Nanobody substitutions against a TfoX/Sxy family protein

The target is a TfoX/Sxy family protein from Paenibacillus sp., possibly a single domain of it: MIGANGKRIRNMGDVGARWLASVGITTLEELAAVGSVEAYWRIREKHDGVNIVALYAMEGALLDMHWNELPPEVKDALHEQVGYRPKTKRTKVGSRPDGTSRM

The binder starts as this nanobody, numbered sequentially along its chain: QVQLQESGGGLVQAGGSLRLSCAASGRTFIINAMGWFRQAPGKEREFVAAIGVKVGVTNYADSVKGRFTISRDNAKNTVYLQMNSLKPEDTAVYYCAASLVGWAVDYFRYWGQGTQVTVSS

Structure prediction before any mutation:
């Protein structure tokens, strides 16, 4: 399946597209195969200035919705996987959490 | 927020075929991927196949490649697992699962109750 407007990845501007291309992702199908969380880690390894909005943009593309319309459940799942805490003064992503269970 | 219901399990002879279905209900628009896992007696649950619900990218465990096909019907919020050339070692409880954010096993947060597949010699 091709993405919503052919080969364009929704929510990604020119800079975001270059970030993804630098890690081998140029189509929505490639992004879907990698997943938003792993793609986010890969682009952060190569580029400065990648913040949590990039993660929202990629997941939104995969769900075919605008990044600012992500439901709270989706944002919570993304934050858990990358260790993000929205109350901090910065959007710095912490160490990738090991799959800690909720007790 | 999301409920999953499997169907289509049963008893089948080796070499036969079976199609499993998994219908999602509730807030289904948040689901990124759906898939199938299985657990044989005395073994750990293992990945079988998954499909991206919006995009349609598929992944398969090596043990089922070429024999099983995962597909989707988004109008019905349903994924299917067509299982061909079944072998006794495919005997297991098959679980449908859904993820909001990706493909890693620990991202699959929603689970069905499971459906038994038994492959006889």
């Amino acid at each position: 399946m091709i993405g919503a407007n052919g080969k364009r990845i929704r929510n990604m501007g020119d800079v975001g597209a270059r970030w993804l291309a630098s890690v081998g992702i140029t189509t929505l199908e490639e992004l879907a195969a990698v997943g938003s969380v792993e793609a986010y880690w890969r682009i952060r390894e190569k580029h400065d200035g990648v913040n949590i909005v990039a993660l929202y943009a990629m997941e939104g593309a995969l769900l075919d919705m605008h990044w600012n319309e992500l439901p709270p459940e989706v944002k919570d799942a993304l934050h858990e996987q990358v260790g993000y805490r929205p109350k901090t003064k910065r959007t710095k992503v912490g160490s990738r959490p090991d799959g800690t269970s909720r007790m | 927020q999301v409920q999953l219901q499997e169907s289509g399990g049963g008893l089948v002879q080796a070499g036969g075929s079976l199609r499993l279905s998994c219908a999602a209900s509730g807030r289904t628009f948040i689901i990124n991927a759906m898939g199938w896992f299985r657990q044989a007696p005395g073994k750990e649950r293992e990945f079988v196949a998954a499909i991206g619900v919006k995009v349609g990218v598929t992944n398969y465990a090596d043990s089922v490649k070429g024999r099983f096909t995962i597909s989707r019907d988004n109008a019905k919020n349903t994924v299917y697992l067509q299982m061909n050339s079944l072998k006794p070692e495919d005997t297991a409880v098959y679980y449908c699962a859904a993820s909001l954010v990706g493909w890693a096993v620990d991202y699959f947060r929603y689970w069905g109750q499971g459906t038994q597949v038994t492959v006889s010699s």

Every structure and every effect on binding described here is computed rather than measured.

Round 1. The first substitution is arginine in place of Ala104, a CDR3 residue of the binder with no steady target contact. The predicted verdict is essentially unchanged binding. The arginine finds no lasting partner either, so its charge presumably has nothing to work on, and the starting sequence remains the working design.

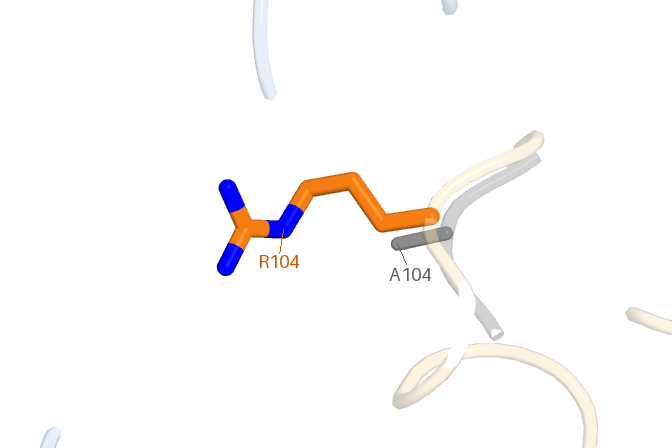
Arginine in place of Ala104, with no target residue near enough to draw; close-ups show the old side chain in gray, the new one in orange and target residues in blue. Each close-up shows one of several predicted models, with close polar atoms joined by dashes; the text counts only contacts that most of the models share.

Round 2. Leucine goes in place of Arg27, which forms a salt bridge from CDR1 to the target's helical Glu73. The variant's predicted affinity decreases, so Arg27 stays. Leucine only grazes Glu73, the pose shifts, and the binder's Ile30 also loses its packing on that glutamate. A hydrocarbon cannot pair with a carboxylate, and the bridge probably helps hold this loop in position.

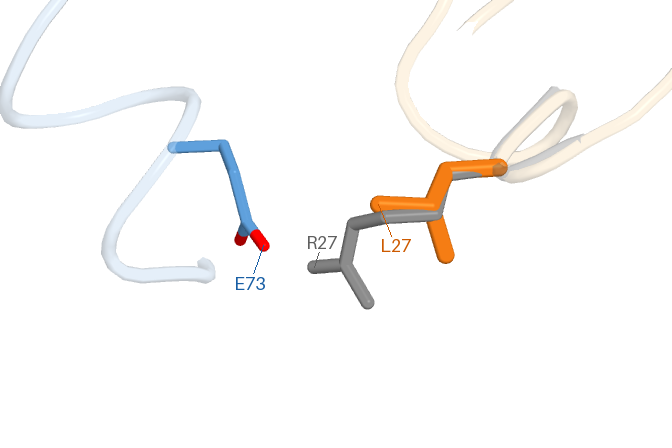
Leucine in place of Arg27 beside the target's Glu73, with the old binder laid onto the new pose.

Round 3. Next is leucine in place of Val55, a CDR2 residue resting on the target's helical Leu28, Glu29 and Ala32. With this substitution, binding should weaken sharply, and valine is kept. The variant has no reliable pose from which to read contacts. Since both residues are hydrophobic, I suspect shape: leucine reaches farther and branches later than valine.

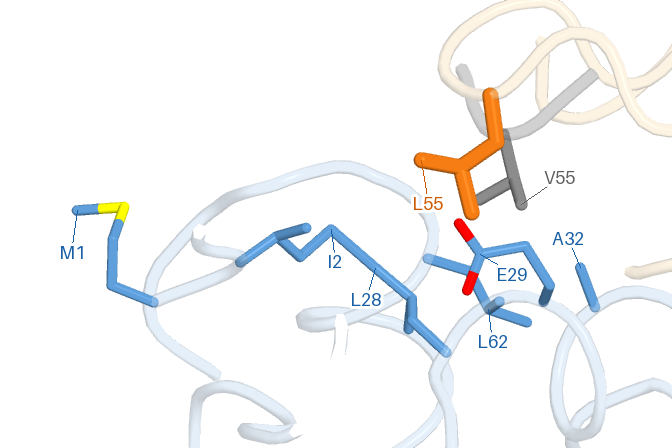
Leucine in place of Val55, with target residues including Leu28, Glu29, Ala32 and Leu62.

Round 4. Methionine is tried in place of Val57, which packs from CDR2 against the target's Glu29, Ala32 and Ala33. The computed verdict is reduced binding, and the working design stands. Methionine merely brushes those three residues. Alanines make a shallow helical face, which a compact side chain probably covers better than a long, flexible one.

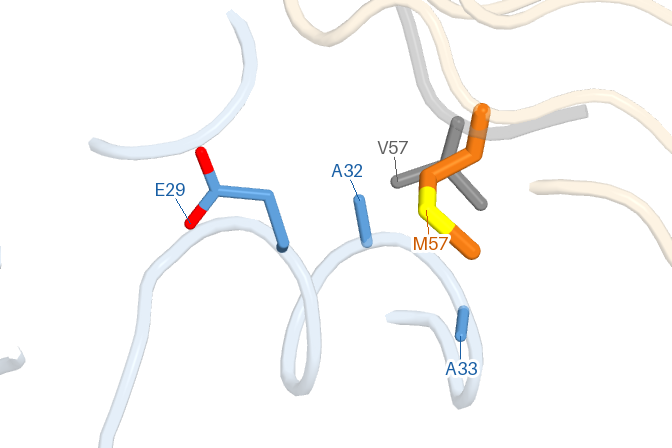
Methionine in place of Val57, next to the target's Glu29, Ala32 and Ala33.

Round 5. Serine goes in place of Val101, the CDR3 residue lying against the target's helical Ala77 and Leu78. Predicted affinity falls steeply, so the substitution is dropped. No trustworthy pose emerges. The likely explanation is that a small, polar side chain leaves this nonpolar patch uncovered, removing an anchor of the interface.

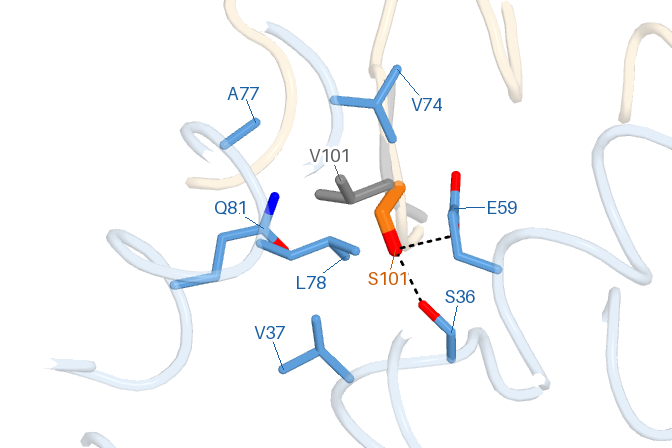
Serine in place of Val101, with target residues including Val37, Glu59, Ala77 and Leu78.

Round 6. Methionine is put in place of Trp103, which hydrogen-bonds from CDR3 to the backbone of the target's Ala32. Binding is expected to strengthen, and this becomes the working design. The hydrogen bond is gone, and the methionine makes only glancing contact with Ala32 and the target's own C-terminal Met103. These contacts do not explain the gain, though the bulky indole may have been awkward to accommodate.

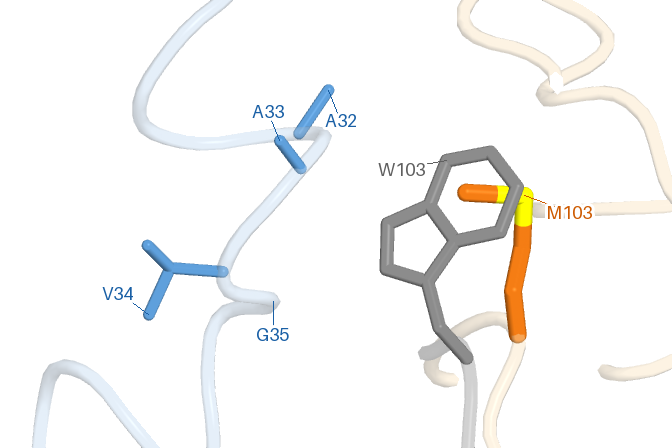
Methionine in place of Trp103, near the target's Ala32, Ala33, Val34 and Gly35.

Round 7. Leucine goes in place of Ala104, which now just brushes the target's Met103. The modelled verdict is about the same binding, and alanine stays. Leucine makes no steady target contact. With arginine equally neutral, this position appears to lie outside the useful interface.

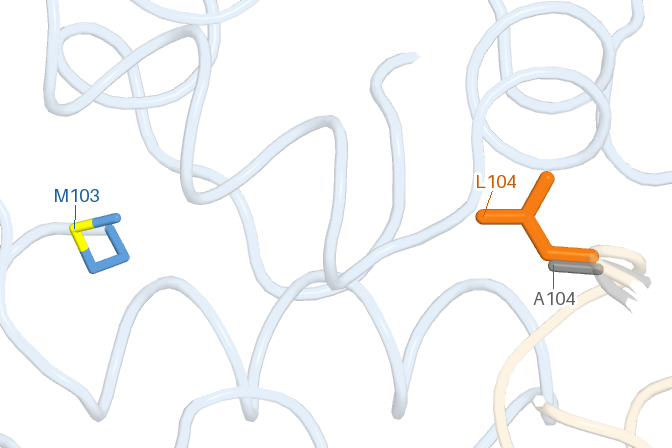
Leucine in place of Ala104, with the target's Met103.

Round 8. Isoleucine is tried in place of Val101, still packed on the target's Ala77 and Leu78. Predicted affinity increases, and the working design takes on Ile101. Isoleucine keeps both contacts and also reaches Glu59 and Gln81, although the binder's Phe29 loses its packing on Pro71 and its Leu100 loses that on Ala77. One extra carbon on the same beta-branched frame seems to fill the site more completely. Together with the serine result, this suggests that hydrophobic volume matters here.

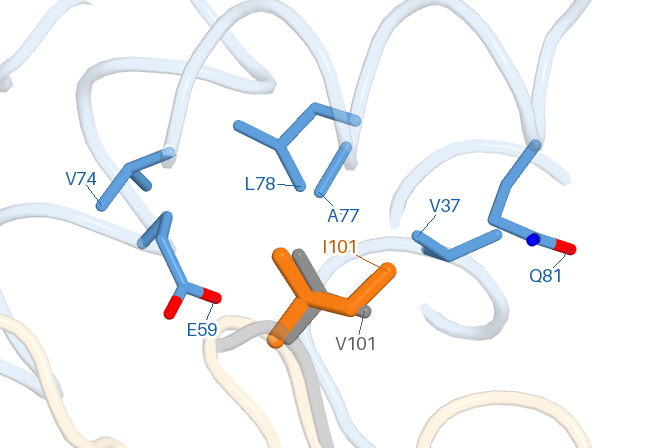
Isoleucine in place of Val101, with target residues including Glu59, Ala77, Leu78 and Gln81.

Round 9. Leucine goes in place of Val53, a CDR2 residue with no consistent target contact. With this change, binding should weaken, so valine is retained. Leucine does not engage the target either, leaving the loss unexplained by contacts. An indirect effect on the loop's shape is possible.

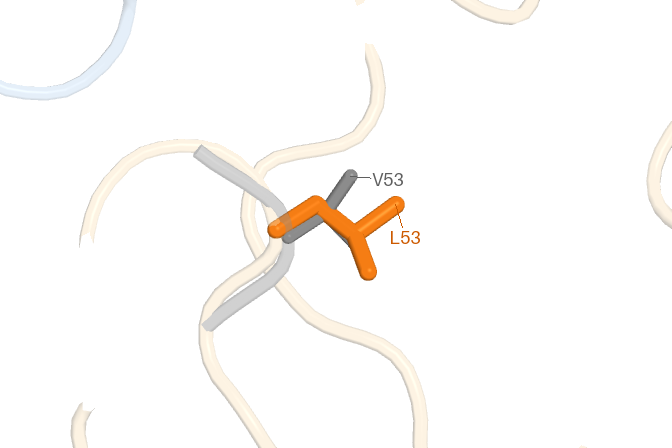
Leucine in place of Val53, with the old binder laid onto the new pose and no target residue near enough to draw.

Round 10. Phenylalanine is put in place of Tyr107, whose ring lies against the target's helical Gln81 from CDR3. The predicted verdict is little change in binding, and tyrosine stays. Phenylalanine keeps the Gln81 contact and adds packing on Val37. I infer that the ring does the work and the hydroxyl contributes little.

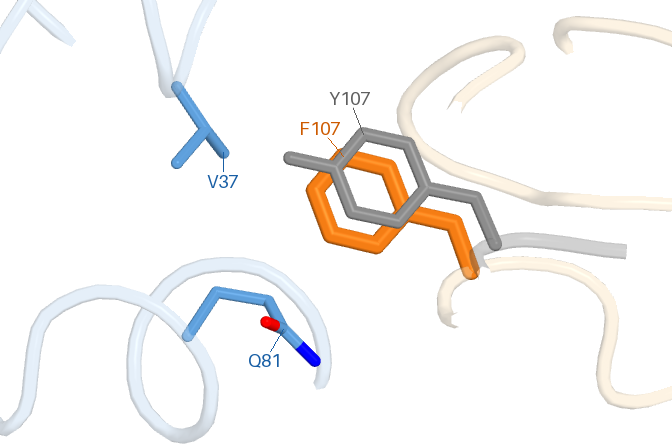
Phenylalanine in place of Tyr107, beside the target's Val37 and Gln81.

Round 11. Tyrosine goes in place of Phe29, a CDR1 residue that skims the target's Leu63 and the loop residues Met65 and Pro71. Computed affinity is roughly maintained, and the working design is unchanged. Tyrosine makes the same light contacts, while the binder's Ile30 loses its packing on Glu73. The position seems peripheral enough to tolerate a hydroxyl.

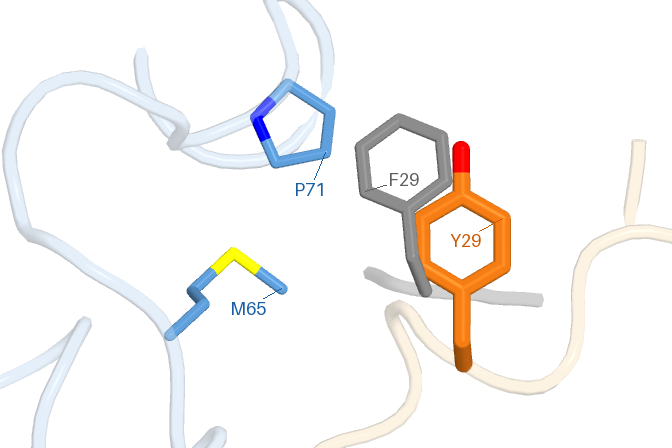
Tyrosine in place of Phe29, near the target's Met65 and Pro71.

Round 12. Threonine is tried in place of Gly52, which sits in CDR2 without steady target contact. Binding is expected to strengthen, and Thr52 joins the working design. Threonine packs on the target's Ala32, and the binder's Lys54 gains a hydrogen bond to the backbone of Leu63. A small branched side chain probably fills a gap, and replacing glycine may also steady the loop.

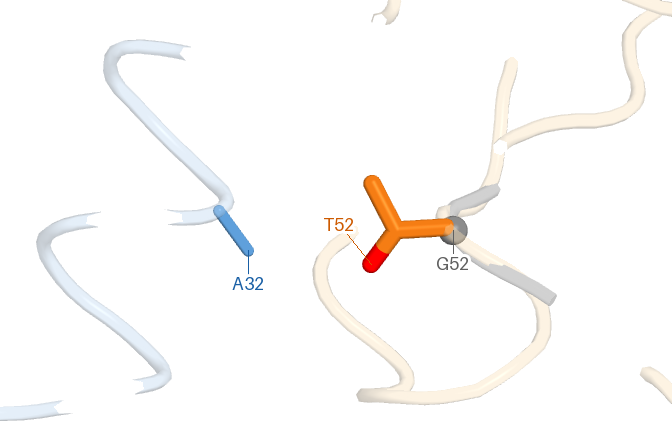
Threonine in place of Gly52, next to the target's Ala32.

Round 13. Glycine goes in place of Phe29, still in light contact with the target's Leu63, Met65 and Pro71. The modelled verdict is much the same binding, and phenylalanine remains. Only a faint touch on Met65 survives, and the binder's Ile30 again lets go of Glu73. Neither the aromatic ring nor that Ile30 contact appears to contribute much.

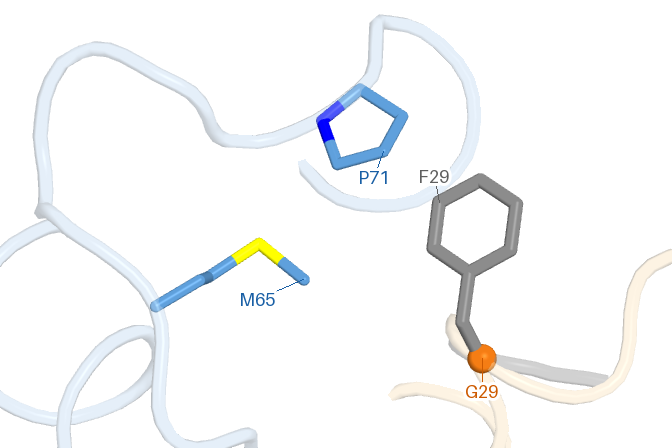
Glycine in place of Phe29, with the target's Met65 and Pro71.

Round 14. Tyrosine is put in place of Val55, which packs on the target's Leu28, Glu29 and Ala32. Predicted affinity drops sharply, so valine is kept. Tyrosine packs on Leu28, Ala32 and Leu62 and hydrogen-bonds to the backbone of Ala61, but it gives up Glu29. The binder also loses the hydrogen bond from Lys54 to Leu63 and the packing of Val57 on Ala32. As with leucine, the side chain is probably too large, here gaining contacts at its neighbours' expense.

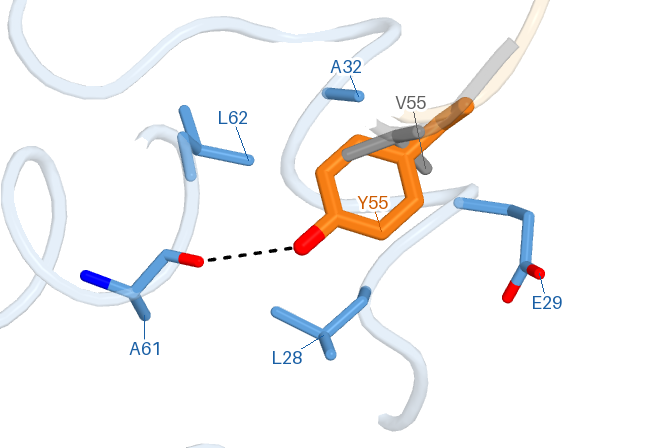
Tyrosine in place of Val55, among the target's Leu28, Glu29, Ala32, Ala61 and Leu62.

Round 15. Glutamate goes in place of Ile31, a CDR1 residue that grazes the target's Leu63. With this substitution, binding should weaken, and it is not carried forward. Glutamate grazes Leu63 too, but the binder's Ile30 moves from Pro71 and Glu73 onto Leu63 and Met65, and the salt bridge from Arg27 to Glu73 breaks. A negative charge near this acidic surface may disturb how CDR1 sits.

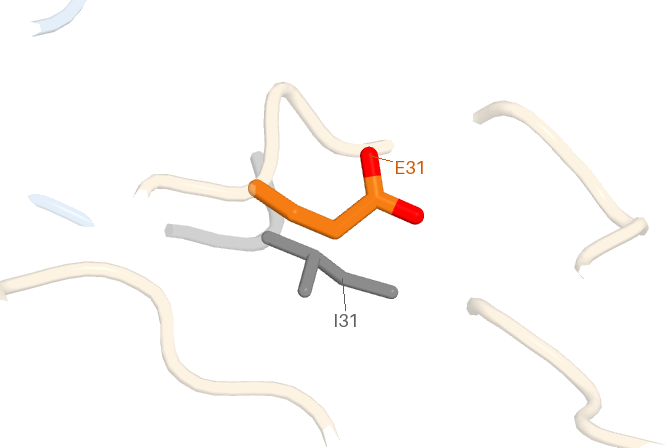
Glutamate in place of Ile31, with no target residue near enough to draw.

Round 16. Tryptophan is tried in place of Tyr107, which rests on the target's Gln81. The predicted verdict is reduced binding, and tyrosine stays. Tryptophan packs on Val37 and Gln81 and adds a hydrogen bond to Gln81, so the contacts do not account for the loss. Since phenylalanine is tolerated, the larger ring system may be a poorer fit.

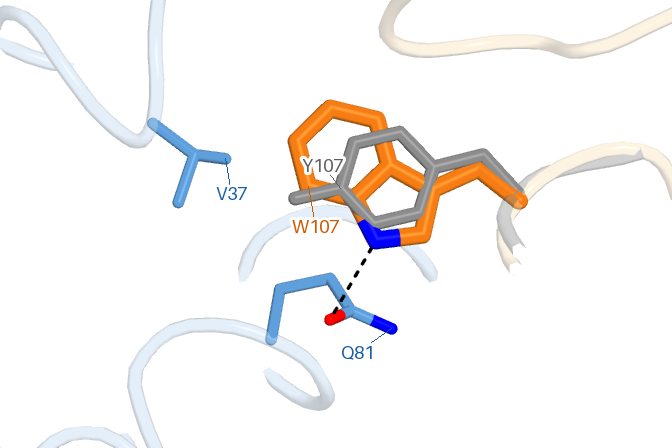
Tryptophan in place of Tyr107 beside the target's Val37 and Gln81, with the old binder laid onto the new pose.

The best design overall carries Thr52, Ile101 and Met103. It is predicted to bind far better than the starting nanobody, with a confidently modelled interface. Its sequence is: QVQLQESGGGLVQAGGSLRLSCAASGRTFIINAMGWFRQAPGKEREFVAAITVKVGVTNYADSVKGRFTISRDNAKNTVYLQMNSLKPEDTAVYYCAASLIGMAVDYFRYWGQGTQVTVSS

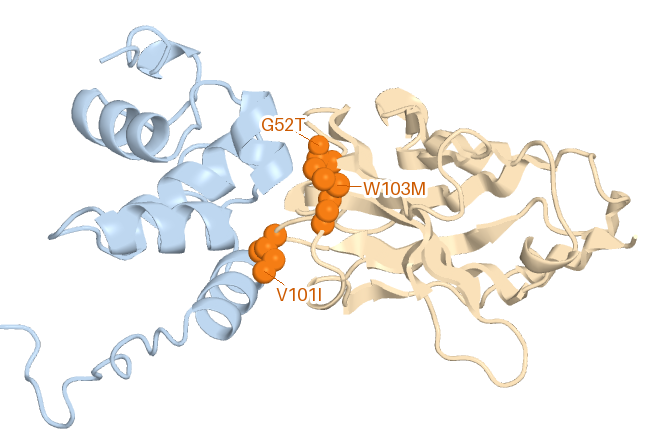
The whole final complex, with the target in pale blue, the binder in pale orange and the side chains that differ from the start as orange spheres.

Against this largely helical site, the predictions favor closely fitted hydrophobic side chains supported by charged ones. Binder position 101 does best with isoleucine, covering the target's Ala77 and Leu78 and reaching Glu59 and Gln81. The helix bearing Leu28, Glu29, Ala32 and Ala33 is best met by small, beta-branched residues: the binder's Thr52, Val55 and Val57. Arg27 should keep its salt bridge to the target's Glu73. Position 107 suits a single aromatic ring against Gln81, and methionine is favored over tryptophan at 103, for reasons that remain unclear.

The final model also pairs the binder's Arg109 with Glu80, Asn32 with Glu59 and Lys54 with the Leu63 backbone, while Ile30 and Leu100 pack around Glu73 and Val74. None of these five binder residues is varied, so their importance is untested. Binder positions 29 and 104 look tolerant. The predictions argue against larger side chains at 53, 55 and 57, serine at 101, glutamate at 31 and tryptophan at 107, and they show that an added hydrogen bond does not by itself make a better design.